A binder to this site on a Trm112 family protein from environmental samples faced a mixed chemical problem. Methionine, leucine, isoleucine and proline side chains offered a nonpolar surface to bury, but they lay beside charged and polar groups, many of them acidic, that are costly to remove from water without a new partner.

The target sequence was: MNRKMLEILACPIDKFHPLELFANKSDDEKVAEGTLYCQECSRFFPIIDEIPIMLPDELRDKKQDIEFLKRNIKELPEKIVKQASPWHL

The starting binder, a nanobody, was: QVQLVESGGGLVQAGGSLRLSCAASGFTGSIYAAAWYRQAPGKEREWVAAIIPITGSTRYADSVKGRFTISRDNAKNTVYLQMNSLKPEDTAVYYCNVYILDSSGRFGNYWGQGTQVTVSA

Predicted structure:
Amino acid sequence: MNRKMLEILACPIDKFHPLELFANKSDDEKVAEGTLYCQECSRFFPIIDEIPIMLPDELRDKKQDIEFLKRNIKELPEKIVKQASPWHL
Amino acid sequence: QVQLVESGGGLVQAGGSLRLSCAASGFTGSIYAAAWYRQAPGKEREWVAAIIPITGSTRYADSVKGRFTISRDNAKNTVYLQMNSLKPEDTAVYYCNVYILDSSGRFGNYWGQGTQVTVSA
Repeated sequence: MNRKMLEILACPIDKFHPLELFANKSDDEKVAEGTLYCQECSRFFPIIDEIPIMLPDELRDKKQDIEFLKRNIKELPEKIVKQASPWHL
Repeated sequence: QVQLVESGGGLVQAGGSLRLSCAASGFTGSIYAAAWYRQAPGKEREWVAAIIPITGSTRYADSVKGRFTISRDNAKNTVYLQMNSLKPEDTAVYYCNVYILDSSGRFGNYWGQGTQVTVSA
């Protein structure tokens, strides 16, 4: 994901902007792996291989999302790991 | 400009099979998620299946689980729905829905025009 996308990205659920970014693998220009978070609905959205997975709940995969949270746990605050929607650890 | 063309619909007897295709063109970049929805006359559109190619995720509505398979051919930018053991209740217009990240970094969500599936008793 290009970091400039943060200027325009909104939550796909409630349209809230801006989203918070928690980068795990990144440089000054791009985020290869990380998490976008909406503070209004408490949803998280994985960034995997530079692609932010900006999808409604029905298109999300719980098993893979839980595995993503476990892989990124050191870079994420408790509000995401323990409390985020649509699911958490 | 992005175009989605669904094909493979038609009339089939109960217990039969069909394979739907959704060919995406008119963009550079990648399909990062795709889904099939369906709408029967007088009913709301309902989700059927989804695929997230980068994670390998495939998911299905309970009503089609074990009978339908979603897949993708990345080289052709085409999404498929293999429908087996078809029932009259599967009669609907089937819509392809794709999420595209283009080479300029823009996100898009696109719908096809639909293909009719009719399952006779």

Residues were numbered sequentially along each chain, not by an antibody scheme. Each round mutated the best design so far, termed the baseline. All structures, and all gains and losses in binding, were computed rather than measured.

In round 1, the binder bearing A33V in CDR1 and R59D in CDR2 was predicted to hold the target less well than the baseline. Binder A33 had rested against target L55, while binder R59 had hydrogen-bonded to the backbone of target E58 and R60 and lain against R60 and D61. The variant could not be placed reliably on the target. Aspartate cannot donate those hydrogen bonds and would bring negative charge to an acidic segment, although crowding by the valine may also have contributed.

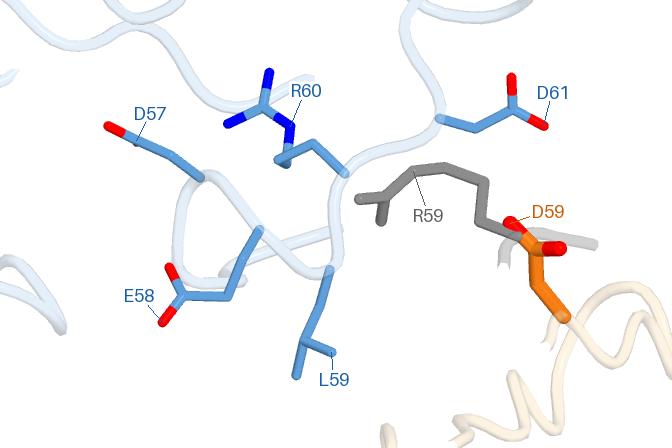
Binder mutation R59D is shown near target E58, R60 and D61, with the old side chain gray, the new one orange and target residues blue. Throughout, dashed lines are the polar contacts of just the one model drawn; some don't hold up in repeat predictions, and the text doesn't count them.

In round 2, with N109S in CDR3, predicted binding went up sharply. Neither the asparagine nor the smaller serine made a persistent contact with the target, so the contacts did not explain the gain. N109S was carried forward.

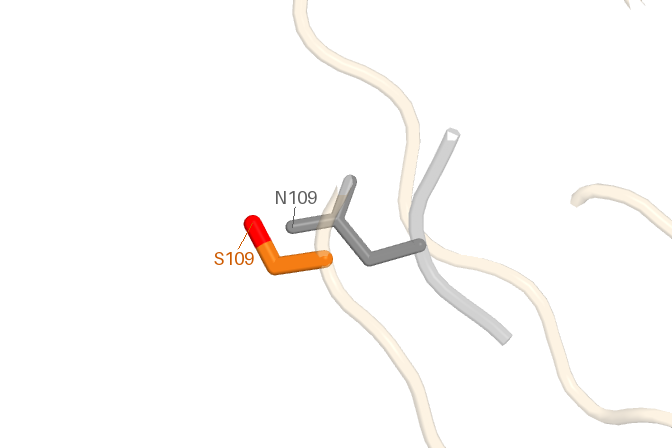
Binder mutation N109S is shown, with no target residue near enough to draw.

In round 3, modelled binding after S57T in CDR2 deteriorated markedly. Binder S57 had sat against target D61 and hydrogen-bonded to it, and the variant had no well-defined binding mode. Because threonine keeps the hydroxyl, the likely difficulty was its extra methyl group, which could crowd the site or turn the hydroxyl away from the carboxylate.

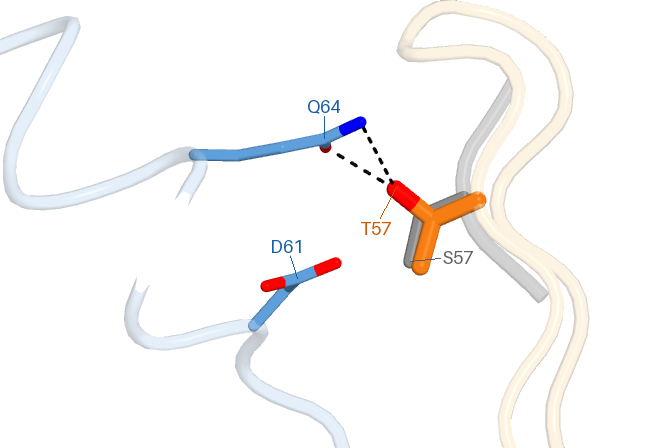
Binder mutation S57T is shown with target D61 and Q64.

In round 4, the binder with A35V in CDR1 and Y99V in CDR3 was predicted to underperform the baseline by a wide margin. Binder A35 had touched target L59, and binder Y99 had covered target L55, P56 and L59. No dependable complex emerged. Valine probably could not span the patch as the aromatic ring had, but its effect was not separable from that of the added bulk at position 35.

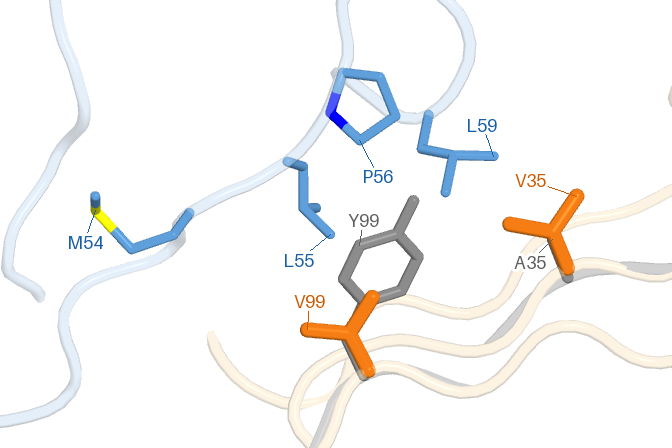
Binder mutations Y99V and A35V are overlaid on the earlier design's pose, with target M54, L55, P56 and L59.

In round 5, the effect of P53V and T55R, both in CDR2, was to weaken predicted binding greatly. Binder position 53 made no lasting contact before or after. Binder R55 kept the hydrogen bonds that threonine had made to target Q64, packed against that residue and added a salt bridge to target D65, while binder W47 gained contact with target E58. However, binder Y32 lost its packing on target I53 and its hydrogen bond to the M54 backbone, and binder I54 lost target D49. Removing the proline or accommodating the arginine may have shifted the loops at a cost that the salt bridge could not repay.

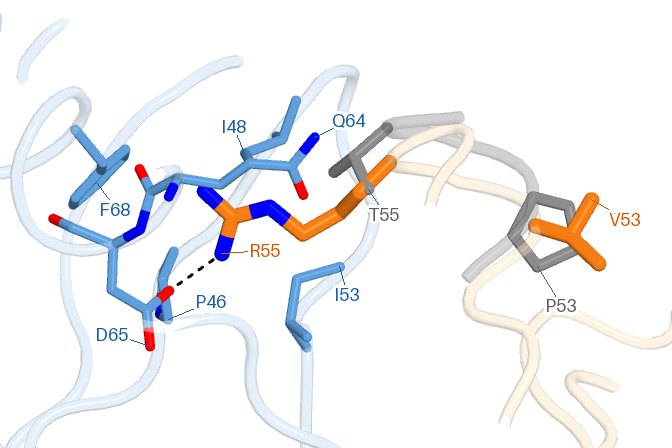
Binder mutations T55R and P53V are shown with target I48, I53, Q64 and D65.

In round 6, the computation for I52W in CDR2 and R106L in CDR3 gave much weaker binding. Binder I52 had nestled against target I53 and L55, whereas binder R106 had no regular partner. The variant's position on the target was uncertain. An indole may have been too large for the space that isoleucine filled, though a cost from R106L could not be excluded.

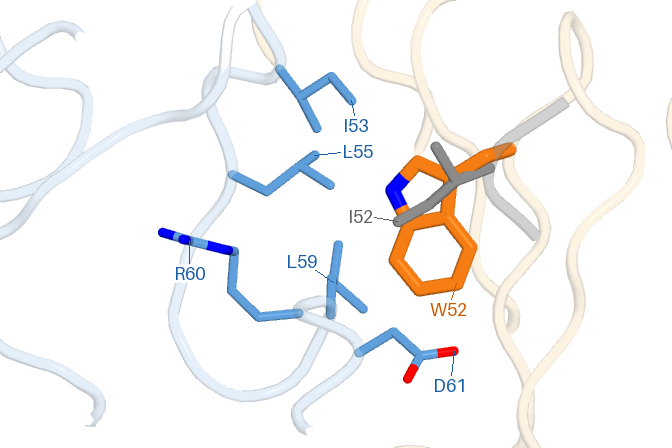
Binder mutation I52W is overlaid on the earlier design's pose, with target I53, L55 and L59.

In round 7, the binder bearing A50T in CDR2 and L101W in CDR3 was predicted to hold the target better than the baseline. Binder A50 had only grazed target L59, and threonine now packed against it. Binder L101 had brushed target M5 and I51, and tryptophan settled on target P52. In the binder framework, Y37 gained contact with target L59 and W47 with target E58, although binder F107 lost target M5. Both larger side chains plausibly filled loosely occupied space over nonpolar surface, and neither could be credited alone. Both joined the baseline.

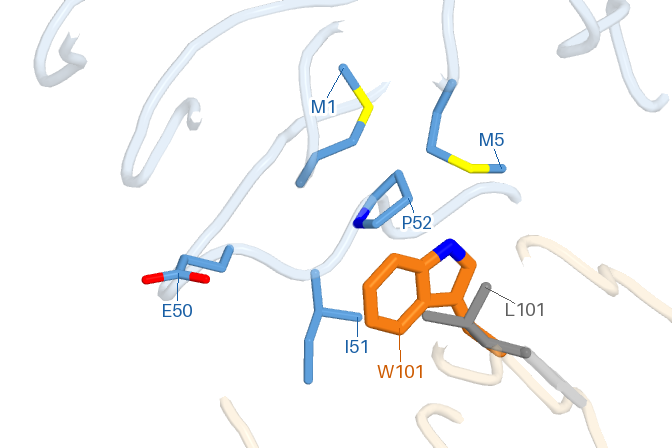
Binder mutation L101W is shown with target M1, M5, I51 and P52.

In round 8, with S30N in CDR1 and F107R in CDR3, expected binding went up. Binder N30 packed against target I51, which serine had scarcely reached. Binder F107 had lain on target M54, whereas arginine lay on target M5, perhaps using its aliphatic stem. Binder W101 gained target I51, while packing of binder Y32 on target M54 and of binder I54 on target I53 was lost. Better coverage of target I51 and M5 may have outweighed these losses, and the pair was carried forward.

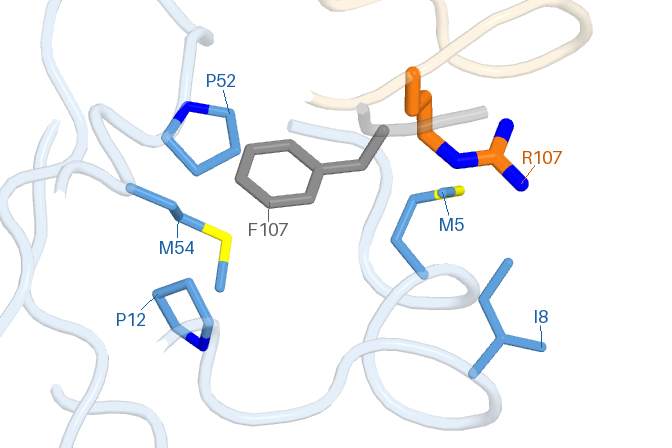
Binder mutation F107R is shown with target M5, I8, P52 and M54.

In round 9, computed binding after N30M in CDR1 and W101Y in CDR3 deteriorated substantially. Methionine preserved the contact with target I51. In the baseline, binder W101 by now reached target M1, M5, L9, I51 and P52, but tyrosine retained only I51 and P52. Binder R107 also moved from target M5 to M54. The smaller ring seemed unable to bridge to the target's N-terminal segment, although N30M was not tested separately.

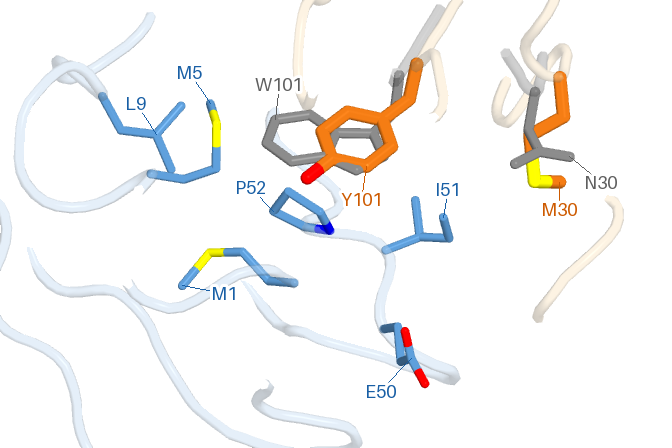
Binder mutations W101Y and N30M are shown with target M1, M5, L9, I51 and P52.

In round 10, the binder with Y32D in CDR1 and G56R in CDR2 fell far short of the baseline in predicted binding. Binder Y32 had lain across target I51, I53 and L55 and hydrogen-bonded to the M54 backbone, whereas aspartate merely skimmed I51. Binder position 56 stayed in marginal contact with target Q64. Binder I54 traded target I48 for I53, and binder W47 and R59 lost their packing on target E58 and R60, respectively. Replacing an aromatic ring with a short carboxylate over nonpolar surface was the likelier cause, though it was not isolated.

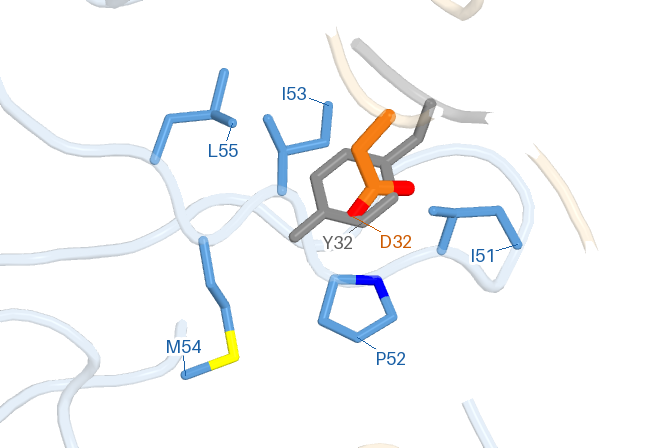
Binder mutation Y32D is shown with target I51, I53, M54 and L55.

In round 11, I52M in CDR2 and W101F in CDR3 together weakened modelled binding severely. Binder I52 had contacted target L55, and binder W101 had linked the target's N-terminal residues with I51 and P52. No trustworthy arrangement was found for the variant. Both mutations preserved nonpolar character, which suggested that size and shape mattered at one or both positions: phenylalanine is smaller than tryptophan, and methionine is more flexible than isoleucine.

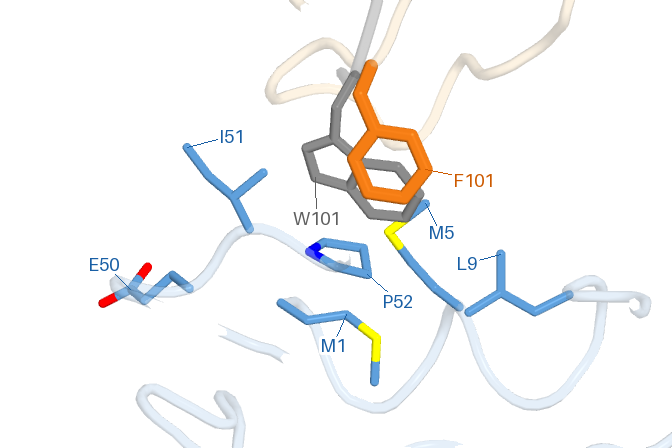
Binder mutation W101F is shown with target M1, M5, L9, I51 and P52.

In round 12, the computation for Y99D in CDR3 gave far weaker binding. The tyrosine had covered target L55, P56 and L59, and with aspartate the binder could not be positioned with confidence. This single mutation showed that position 99 mattered in its own right, presumably because the patch needed a broad side chain and offered nothing to offset a buried charge.

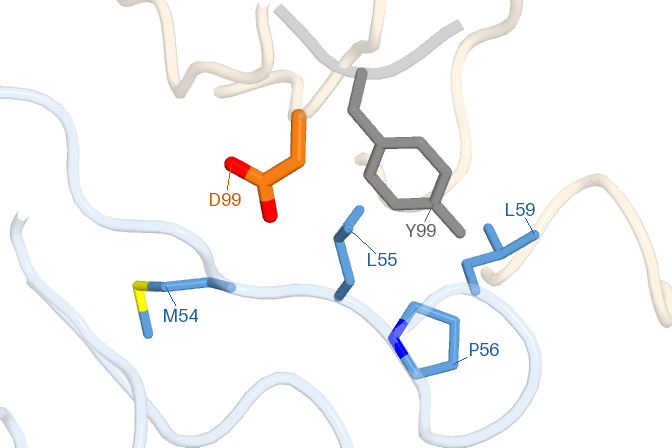
Binder mutation Y99D is shown with target M54, L55, P56 and L59.

In round 13, the binder bearing A35V in CDR1 and G56T in CDR2 was expected to hold the target less well than the baseline. Valine still touched target L59, while threonine lost the glycine's faint contact with target Q64. Binder T50 lost target L59, and target E58 lost both its hydrogen bond from binder Y37 and its contact with binder W47. New packing of binder Y32 on target M54 and binder I54 on target I53 did not compensate, nor did a hydrogen bond from binder R107 to the target A10 backbone. Valine may have nudged the target's E58 and L59 away, consistent with round 4, but A35V was never tested alone.

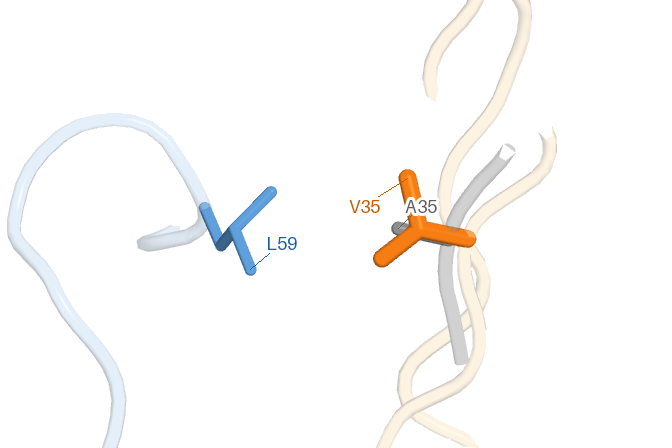
Binder mutation A35V is shown with target L59.

In round 14, with I52T and I54W in CDR2, predicted binding went down steeply. Binder I52 had met target L55, and binder I54 had lain against target I48, D49 and I51. The variant yielded no reliable complex. Threonine would offer less nonpolar surface and tryptophan would demand more room, so either could have spoiled the fit.

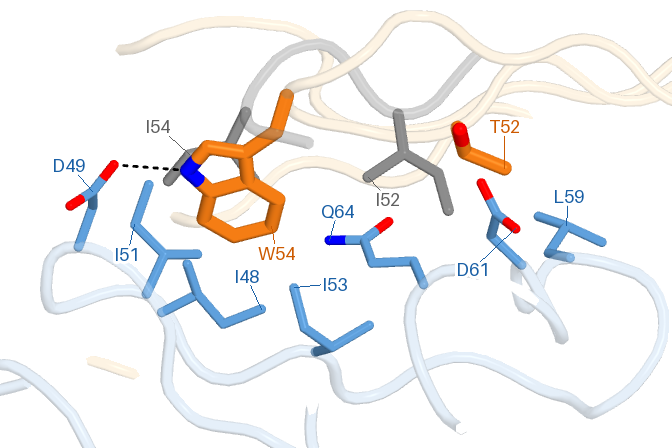
Binder mutations I54W and I52T are shown with target I48, D49, I51 and I53.

In round 15, modelled binding after T55V and S57Y in CDR2 deteriorated greatly. Binder T55 and S57 had hydrogen-bonded to target Q64 and D61, respectively, and the variant's contacts could not be established. Valine resembles threonine in shape but lacks its hydroxyl, and tyrosine holds its hydroxyl much farther out than serine, so both side-chain bonds were probably compromised.

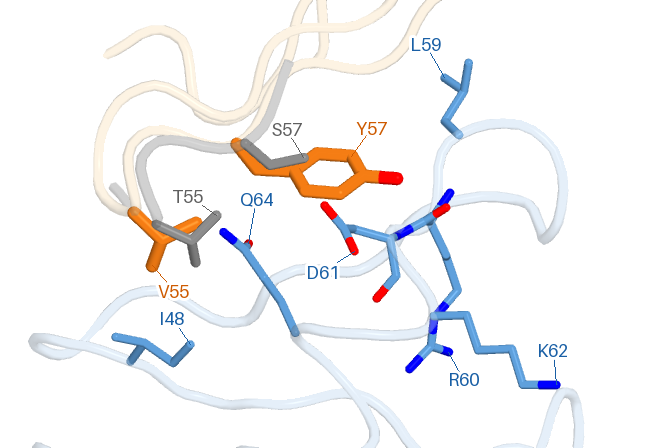
Binder mutations S57Y and T55V are overlaid on the earlier design's pose, with target R60, D61, K62 and Q64.

In round 16, the binder with W101V in CDR3 was predicted to underperform the baseline heavily. The tryptophan had spanned target M1, M5, L9, I51 and P52, and with valine no binding mode was well supported. This mutation isolated position 101 and, in keeping with the tyrosine and phenylalanine variants, suggested that the reach of the indole was important.

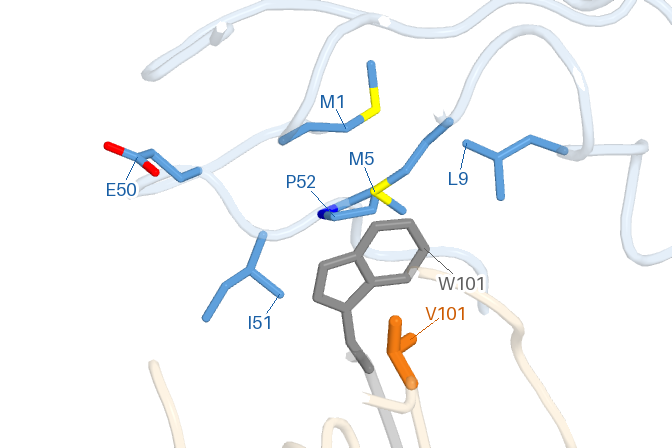
Binder mutation W101V is shown with target M1, M5, L9, I51 and P52.

The best design overall was that of round 8, which carried S30N, A50T, L101W, F107R and N109S. It was predicted to bind far better than the starting nanobody, and its interface was modelled with confidence.

Its sequence was: QVQLVESGGGLVQAGGSLRLSCAASGFTGNIYAAAWYRQAPGKEREWVATIIPITGSTRYADSVKGRFTISRDNAKNTVYLQMNSLKPEDTAVYYCNVYIWDSSGRRGSYWGQGTQVTVSA

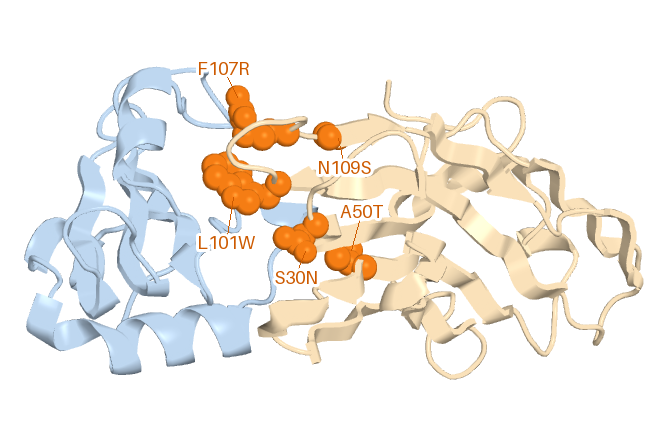
The whole final complex is shown with the target pale blue, the binder pale orange and the side chains that differ from the start as orange spheres.

Taken together, the predictions favored large aromatic side chains over the target's nonpolar surface: binder Y32 on target I51, I53 and L55, binder Y99 on target L55, P56 and L59, and binder W101 between the target's N-terminal segment and I51 and P52. Around these they favored compact binder residues, with alanine at 33 and 35, threonine at 50 and isoleucine at 52 and 54, although the evidence there came from paired mutations. At the polar edge they favored well-placed hydrogen bonds, from binder Y37 to target E58, binder T55 to target Q64, binder S57 to target D61 and binder R59 to the target backbone. Binder N30 and R107 were favored as a pair, and S109 for reasons that the contacts did not reveal. The predictions argued against shrinking the aromatic residues, placing aspartate over nonpolar patches or beside the acidic segment, and adding bulk where the fit was already close, even a single methyl group at binder position 57.